Student: The target is a WGR domain-containing protein from Lysobacter maris.

Target sequence: MAPGKGEHFATRDIYIDYDFEEVTYRWDHRLRRIYVRFYGEIESPGAVPHDNRPFTDALRFGREITRGDYERGFPRG

Starting antibody Fv, numbered sequentially along each chain: VH: EVQLQQSGPELVKPGASVKMSCKASGYTFTRRRMHWVKQKPGQGLEWIGYINPSDGDTKYNEKFKGKATLTSDKSSSTAYMELSSLTSEDSAVYYCARLSHETYWGQGTLVTVSA VL: DIVMTQSPATLSVTPGDRVSLSCRASQSIGSALHWYRQKSHESPRLLIKYASTLESGIPSRFSGSGSGSDFTLSINSVEPEDVGVYYCQNSANYPITFGSGTKLEIK

Tutor: All structures and binding outcomes here are computed, not measured.

Student: What happens with heavy L99Y, heavy H101S and light S91D?

Tutor: Together they are predicted to impair binding. Beforehand, heavy His101 rests on target Phe38 and bonds through its backbone to Glu21, which heavy Leu99 only grazes. Light Ser91 lies against target Phe20, a ring that may be a poor neighbour for aspartate. The variant has no reliable pose to check that against, and the starting design stays.

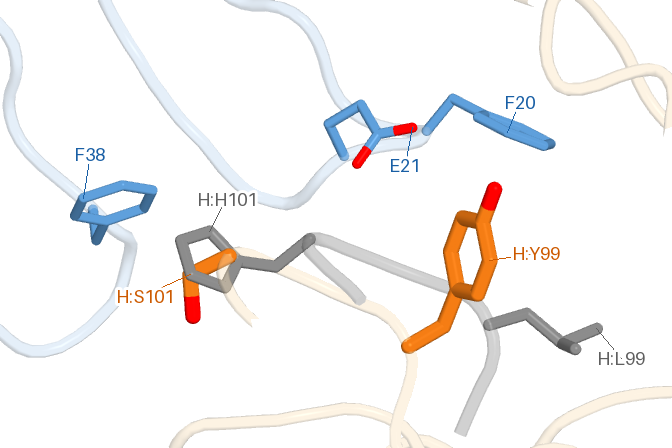
Heavy H101S and L99Y near target Phe20, Glu21 and Phe38, with old side chains gray, new ones orange and target residues blue. Throughout, dashed lines are the polar contacts of just the one model drawn; only those that persist from model to model count as bonds in the text.

Student: And light S31Y?

Tutor: That is a predicted gain and becomes the running best. The serine only brushes target Arg60, whereas the tyrosine lies against target Arg53 and Thr56 and makes a backbone hydrogen bond to Asp57. The light Ser91 backbone also gains a bond to target Tyr18. The broader contact probably helps.

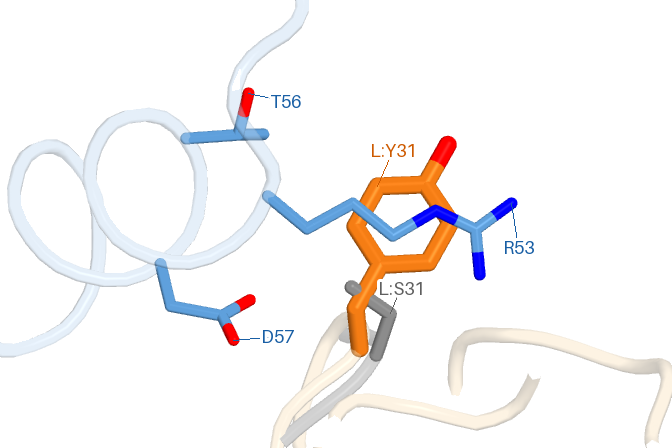
Light S31Y beside target Arg53, Thr56 and Asp57, with the old binder laid onto the new pose.

Student: What about heavy H101R?

Tutor: Predicted binding is about the same, so histidine stays. Arginine keeps the contact with target Phe38 and adds a salt bridge to Glu41, but loses the backbone bond to Glu21. These effects may cancel.

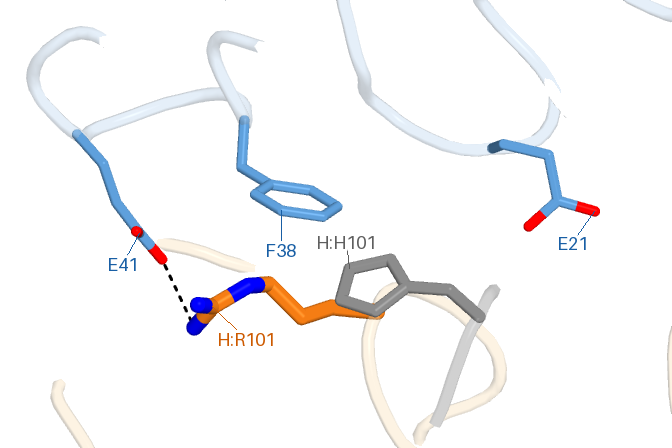
Heavy H101R with target Glu21, Phe38 and Glu41.

Student: How does heavy R33A fare with light A51W and N93W?

Tutor: It is a large predicted loss, with no dependable pose. Heavy Arg33 forms salt bridges with target Asp19 and Glu22, which alanine cannot do. The tryptophans also add bulk where contact was faint, near target Arg53, Phe20 and Phe61. The lost charge is a plausible cause, though not isolated.

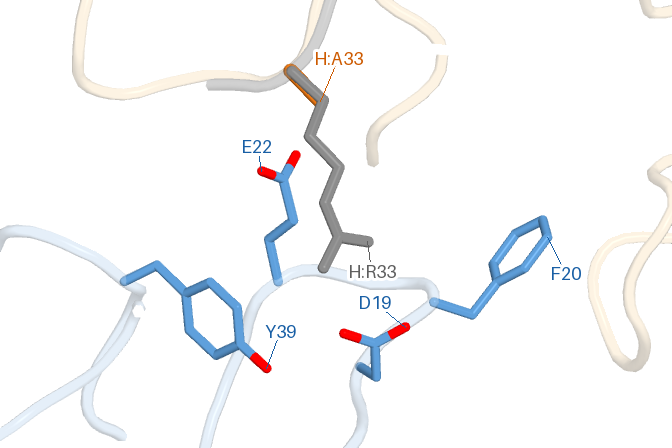
Heavy R33A laid onto the earlier pose, near target Asp19, Phe20, Glu22 and Tyr39.

Student: Heavy S100K with light Y31H and S91W?

Tutor: These are expected to hurt badly, and the binder cannot be placed with confidence. They remove the heavy Ser100 hydroxyl that bonds to target Glu22 and replace the tyrosine resting on target Arg53 and Thr56. The tryptophan may also crowd target Phe20.

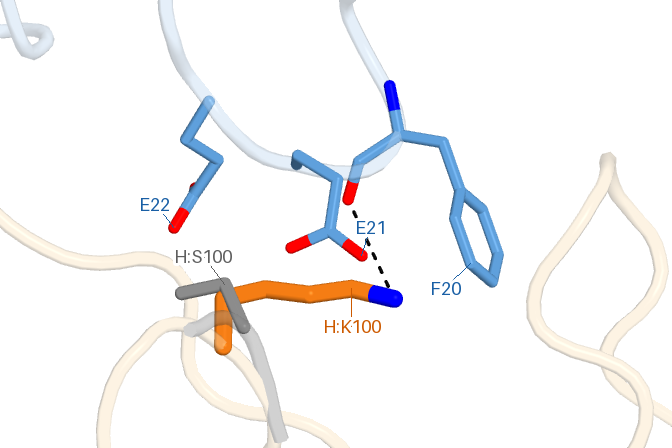
Heavy S100K near target Phe20, Glu21 and Glu22.

Student: What does heavy R32Q do?

Tutor: This substitution is predicted to impair binding. Arginine makes a salt bridge with target Glu41 and a hydrogen bond to the Tyr39 backbone. Glutamine, shorter and neutral, makes neither, suggesting that this acidic patch needs reach and positive charge.

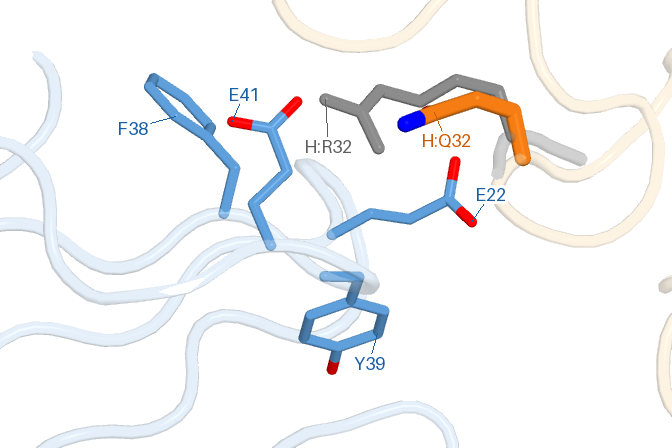
Heavy R32Q with target Glu22, Phe38, Tyr39 and Glu41.

Student: And heavy S54T with light A92S and Y94R?

Tutor: The result is a predicted loss. Heavy Thr54 gains a bond to the target Arg76 backbone, and light Ser92 keeps contact with target Phe61. Light Arg94 trades packing against target Phe20 for a salt bridge to Asp19, while light Ser91 loses its bond to target Tyr18. The new polar contacts may not repay the lost aromatic packing.

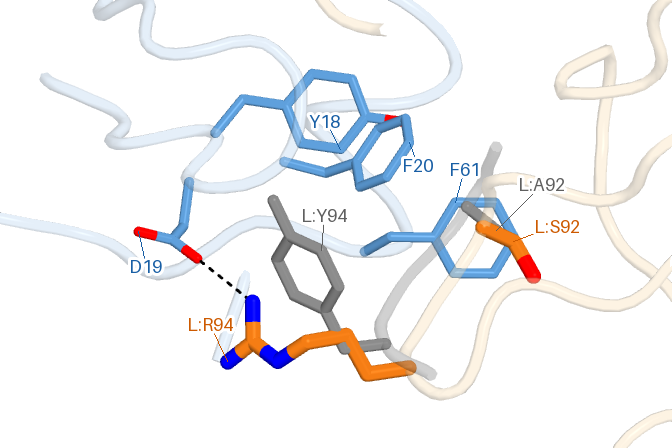
Light A92S and Y94R near target Tyr18, Asp19, Phe20 and Phe61.

Student: What about heavy R33S with light Y50D and S52M?

Tutor: They are predicted to impair binding severely, and no trustworthy pose emerges. Gone are the arginine that pairs with target Asp19 and Glu22, the tyrosine covering target Glu21, Arg53 and Pro54, and the serine that bonds to target Arg53. Light Asp50 might also repel target Glu21.

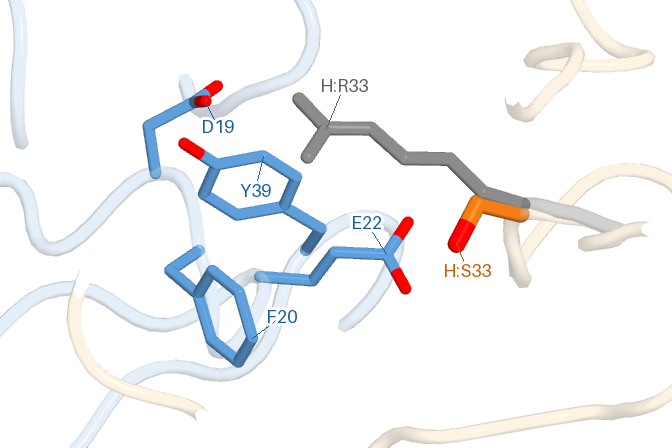
Heavy R33S laid onto the earlier pose, beside target Asp19, Phe20, Glu22 and Tyr39.

Student: And heavy S100K alone?

Tutor: It is expected to hurt. Lysine gains a salt bridge to target Glu21 and a bond to the Phe20 backbone. However, target Glu22 loses both its hydrogen bond from the serine and its salt bridge with heavy Arg33. The added charge seems to disturb a better arrangement.

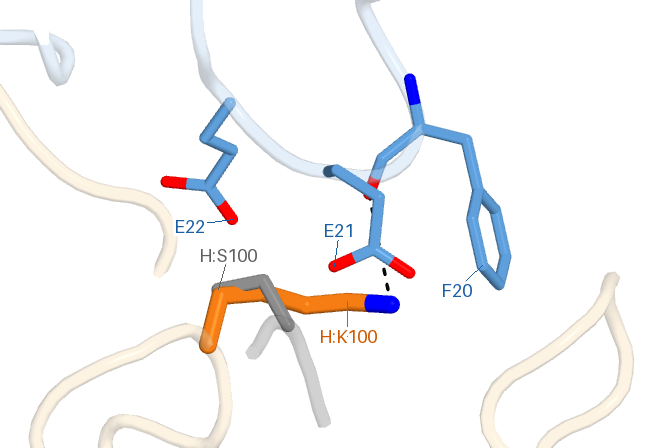
Heavy S100K beside target Phe20, Glu21 and Glu22.

Student: What comes of heavy R33K with light Y31S and Y94F?

Tutor: This variant is predicted to improve binding and becomes the running best. Heavy Lys33 keeps the salt bridges to target Asp19 and Glu22, and heavy Arg32 now pairs with that glutamate too. Light Phe94 keeps a ring against target Phe20. Light position 31 returns to serine, which now touches target Arg53 and bonds to Asp57 through both backbone and side chain, so tyrosine is not essential there. No single substitution can take the credit.

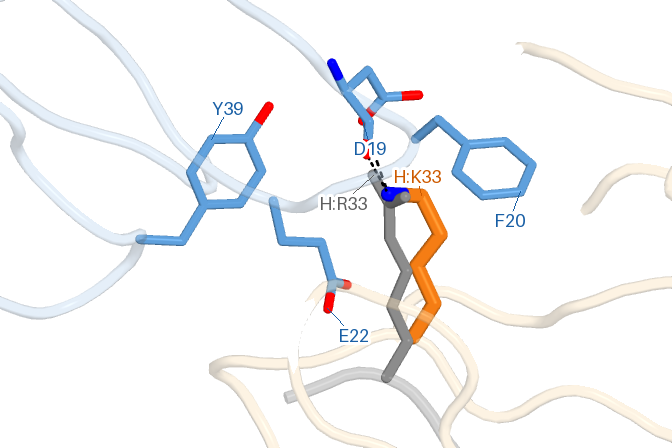
Heavy R33K with target Asp19, Phe20, Glu22 and Tyr39.

Student: Light I29T, S52A and N93D?

Tutor: Those give a predicted loss. Light Ala52 lacks the hydroxyl that bonds to target Arg53, light Asp93 loses a faint contact with target Phe20 and Phe61, and light position 29 remains marginal. Light Ser91 and Ala92 also lose their backbone bonds to target Tyr18, which a new bond from light Ala32 to target Asp57 apparently cannot offset.

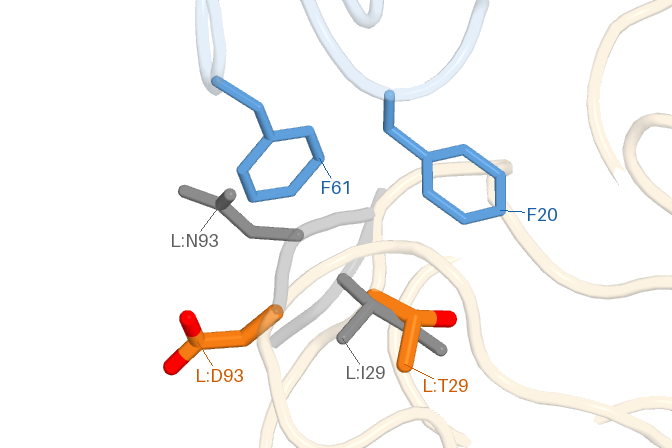
Light I29T and N93D near target Phe20 and Phe61.

Student: How about light S52G, S91G and A92F?

Tutor: The predicted loss is large. The glycines give up the bond to target Arg53 and most of the contact with Phe20, while phenylalanine meets target Phe61 as alanine already does. Bonds elsewhere to target Glu21, Glu22 and Asp57 disappear too, perhaps because added flexibility and bulk shift the fit.

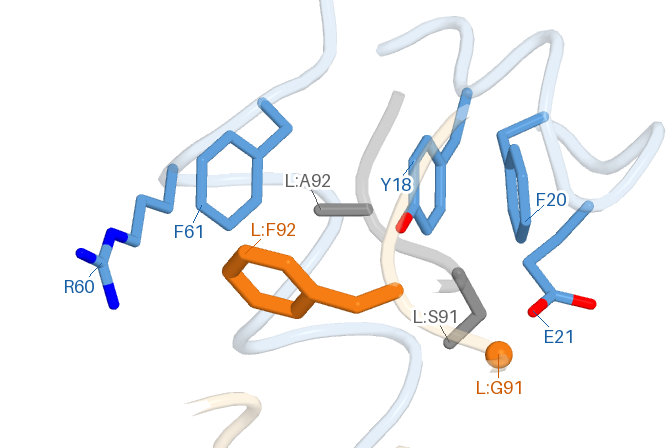
Light A92F and S91G with target Tyr18, Phe20, Glu21, Arg60 and Phe61.

Student: Heavy S100K with light Y50V and F94V?

Tutor: That combination is expected to hurt greatly. Light Val50 loses all the tyrosine's contacts with target Glu21, Arg53 and Pro54, and heavy Lys100 again forfeits the bond to target Glu22. Light Val94 still reaches target Phe20. Losing the tyrosine plausibly compounds the lysine's cost.

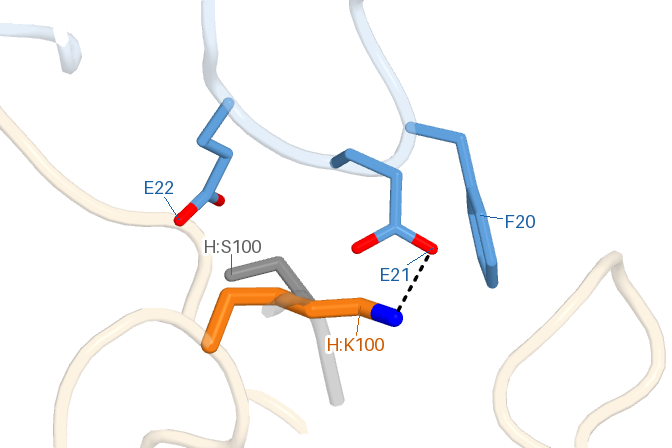
Heavy S100K among target Phe20, Glu21 and Glu22.

Student: What does light S91A do?

Tutor: It leaves predicted binding essentially unchanged, and serine stays. Alanine preserves both the packing against target Phe20 and the backbone bond to Tyr18, so the hydroxyl looks dispensable.

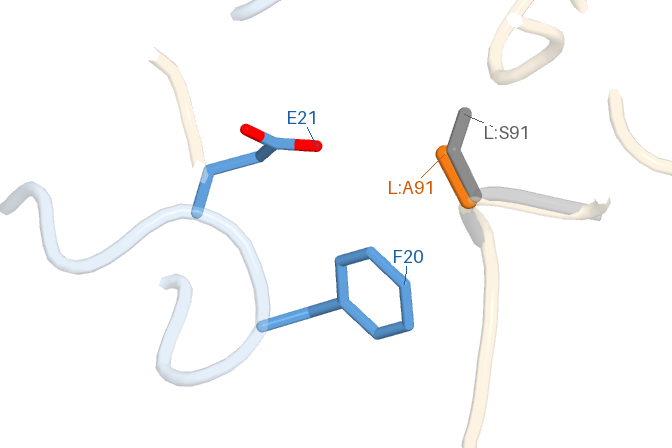
Light S91A beside target Phe20 and Glu21.

Student: And light N93I?

Tutor: This one is expected to help, and it joins the running best. Asparagine only skims target Phe20 and Phe61, whereas isoleucine settles against Phe61. A nonpolar side chain probably suits that ring better than an amide.

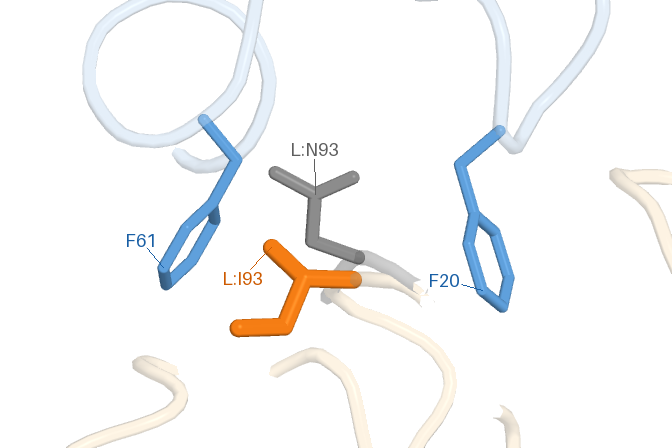
Light N93I with target Phe20 and Phe61.

Student: What about heavy R31N with light S28D and A32G?

Tutor: They bring a predicted gain, and all are carried forward. Light Asp28 turns a glancing contact with target Arg60 into a salt bridge, and light Gly32 gains a backbone bond to target Asp57. Heavy Asn31 gives up the arginine's hold on target Gly40, and backbone bonds from light Tyr50 to target Arg53 and from light Ser91 to target Tyr18 also go. The new contacts may outweigh these, but the contributions cannot be separated.

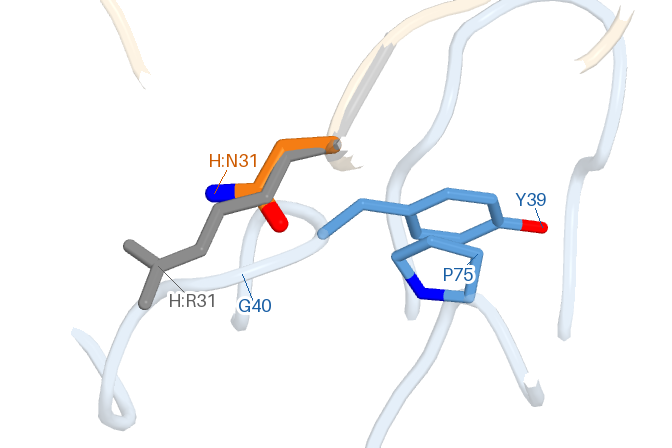
Heavy R31N near target Tyr39, Gly40 and Pro75.

Student: And heavy S100L?

Tutor: It is predicted to impair binding sharply. Leucine still lies against target Glu21 and Glu22 but cannot hydrogen bond to Glu22. Since lysine also does poorly, this site seems to favor a small hydrogen bond donor.

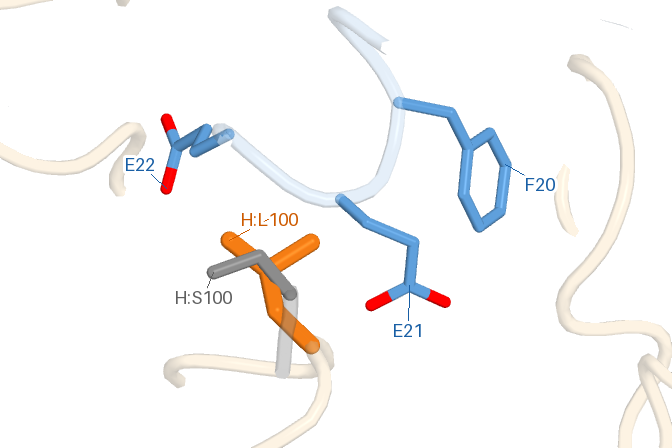
Heavy S100L beside target Phe20, Glu21 and Glu22.

Student: Which design is best overall?

Tutor: The one carrying heavy R31N and R33K with light S28D, A32G, N93I and Y94F. It is predicted to bind far better than the start, with a confidently modelled interface.

Its sequence: VH: EVQLQQSGPELVKPGASVKMSCKASGYTFTNRKMHWVKQKPGQGLEWIGYINPSDGDTKYNEKFKGKATLTSDKSSSTAYMELSSLTSEDSAVYYCARLSHETYWGQGTLVTVSA VL: DIVMTQSPATLSVTPGDRVSLSCRASQDIGSGLHWYRQKSHESPRLLIKYASTLESGIPSRFSGSGSGSDFTLSINSVEPEDVGVYYCQNSAIFPITFGSGTKLEIK

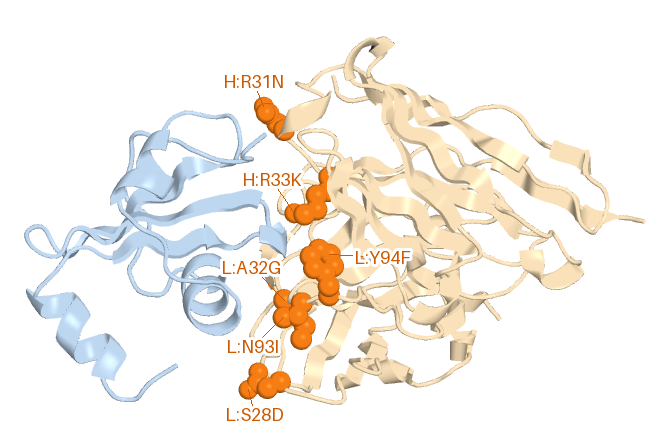
The final complex, with the target pale blue, the binder pale orange and side chains that differ from the start as orange spheres.

Student: So what does this target want from a binder?

Tutor: The predictions favor positive side chains at heavy 32 and 33, facing target Asp19, Glu22 and Glu41, with a small serine at heavy 100 bonding to target Glu22. Histidine or arginine at heavy 101 can cover target Phe38.

Around target Phe20 and Phe61, they favor small residues at light 91 and 92, isoleucine at light 93 and a ring at light 94, alongside the unchanged light Ile96. Light Tyr50 engages target Glu21, while light Asp28, Ser31 and Ser52 provide polar partners for target Arg60, Asp57 and Arg53. Most of these light chain preferences come from combined substitutions and are less certain.

The predictions argue against removing the charge at heavy 32 or 33, putting bulk at heavy 100, or losing the rings at light 50 and 94. A new salt bridge is not expected to be enough when it displaces a well-placed contact.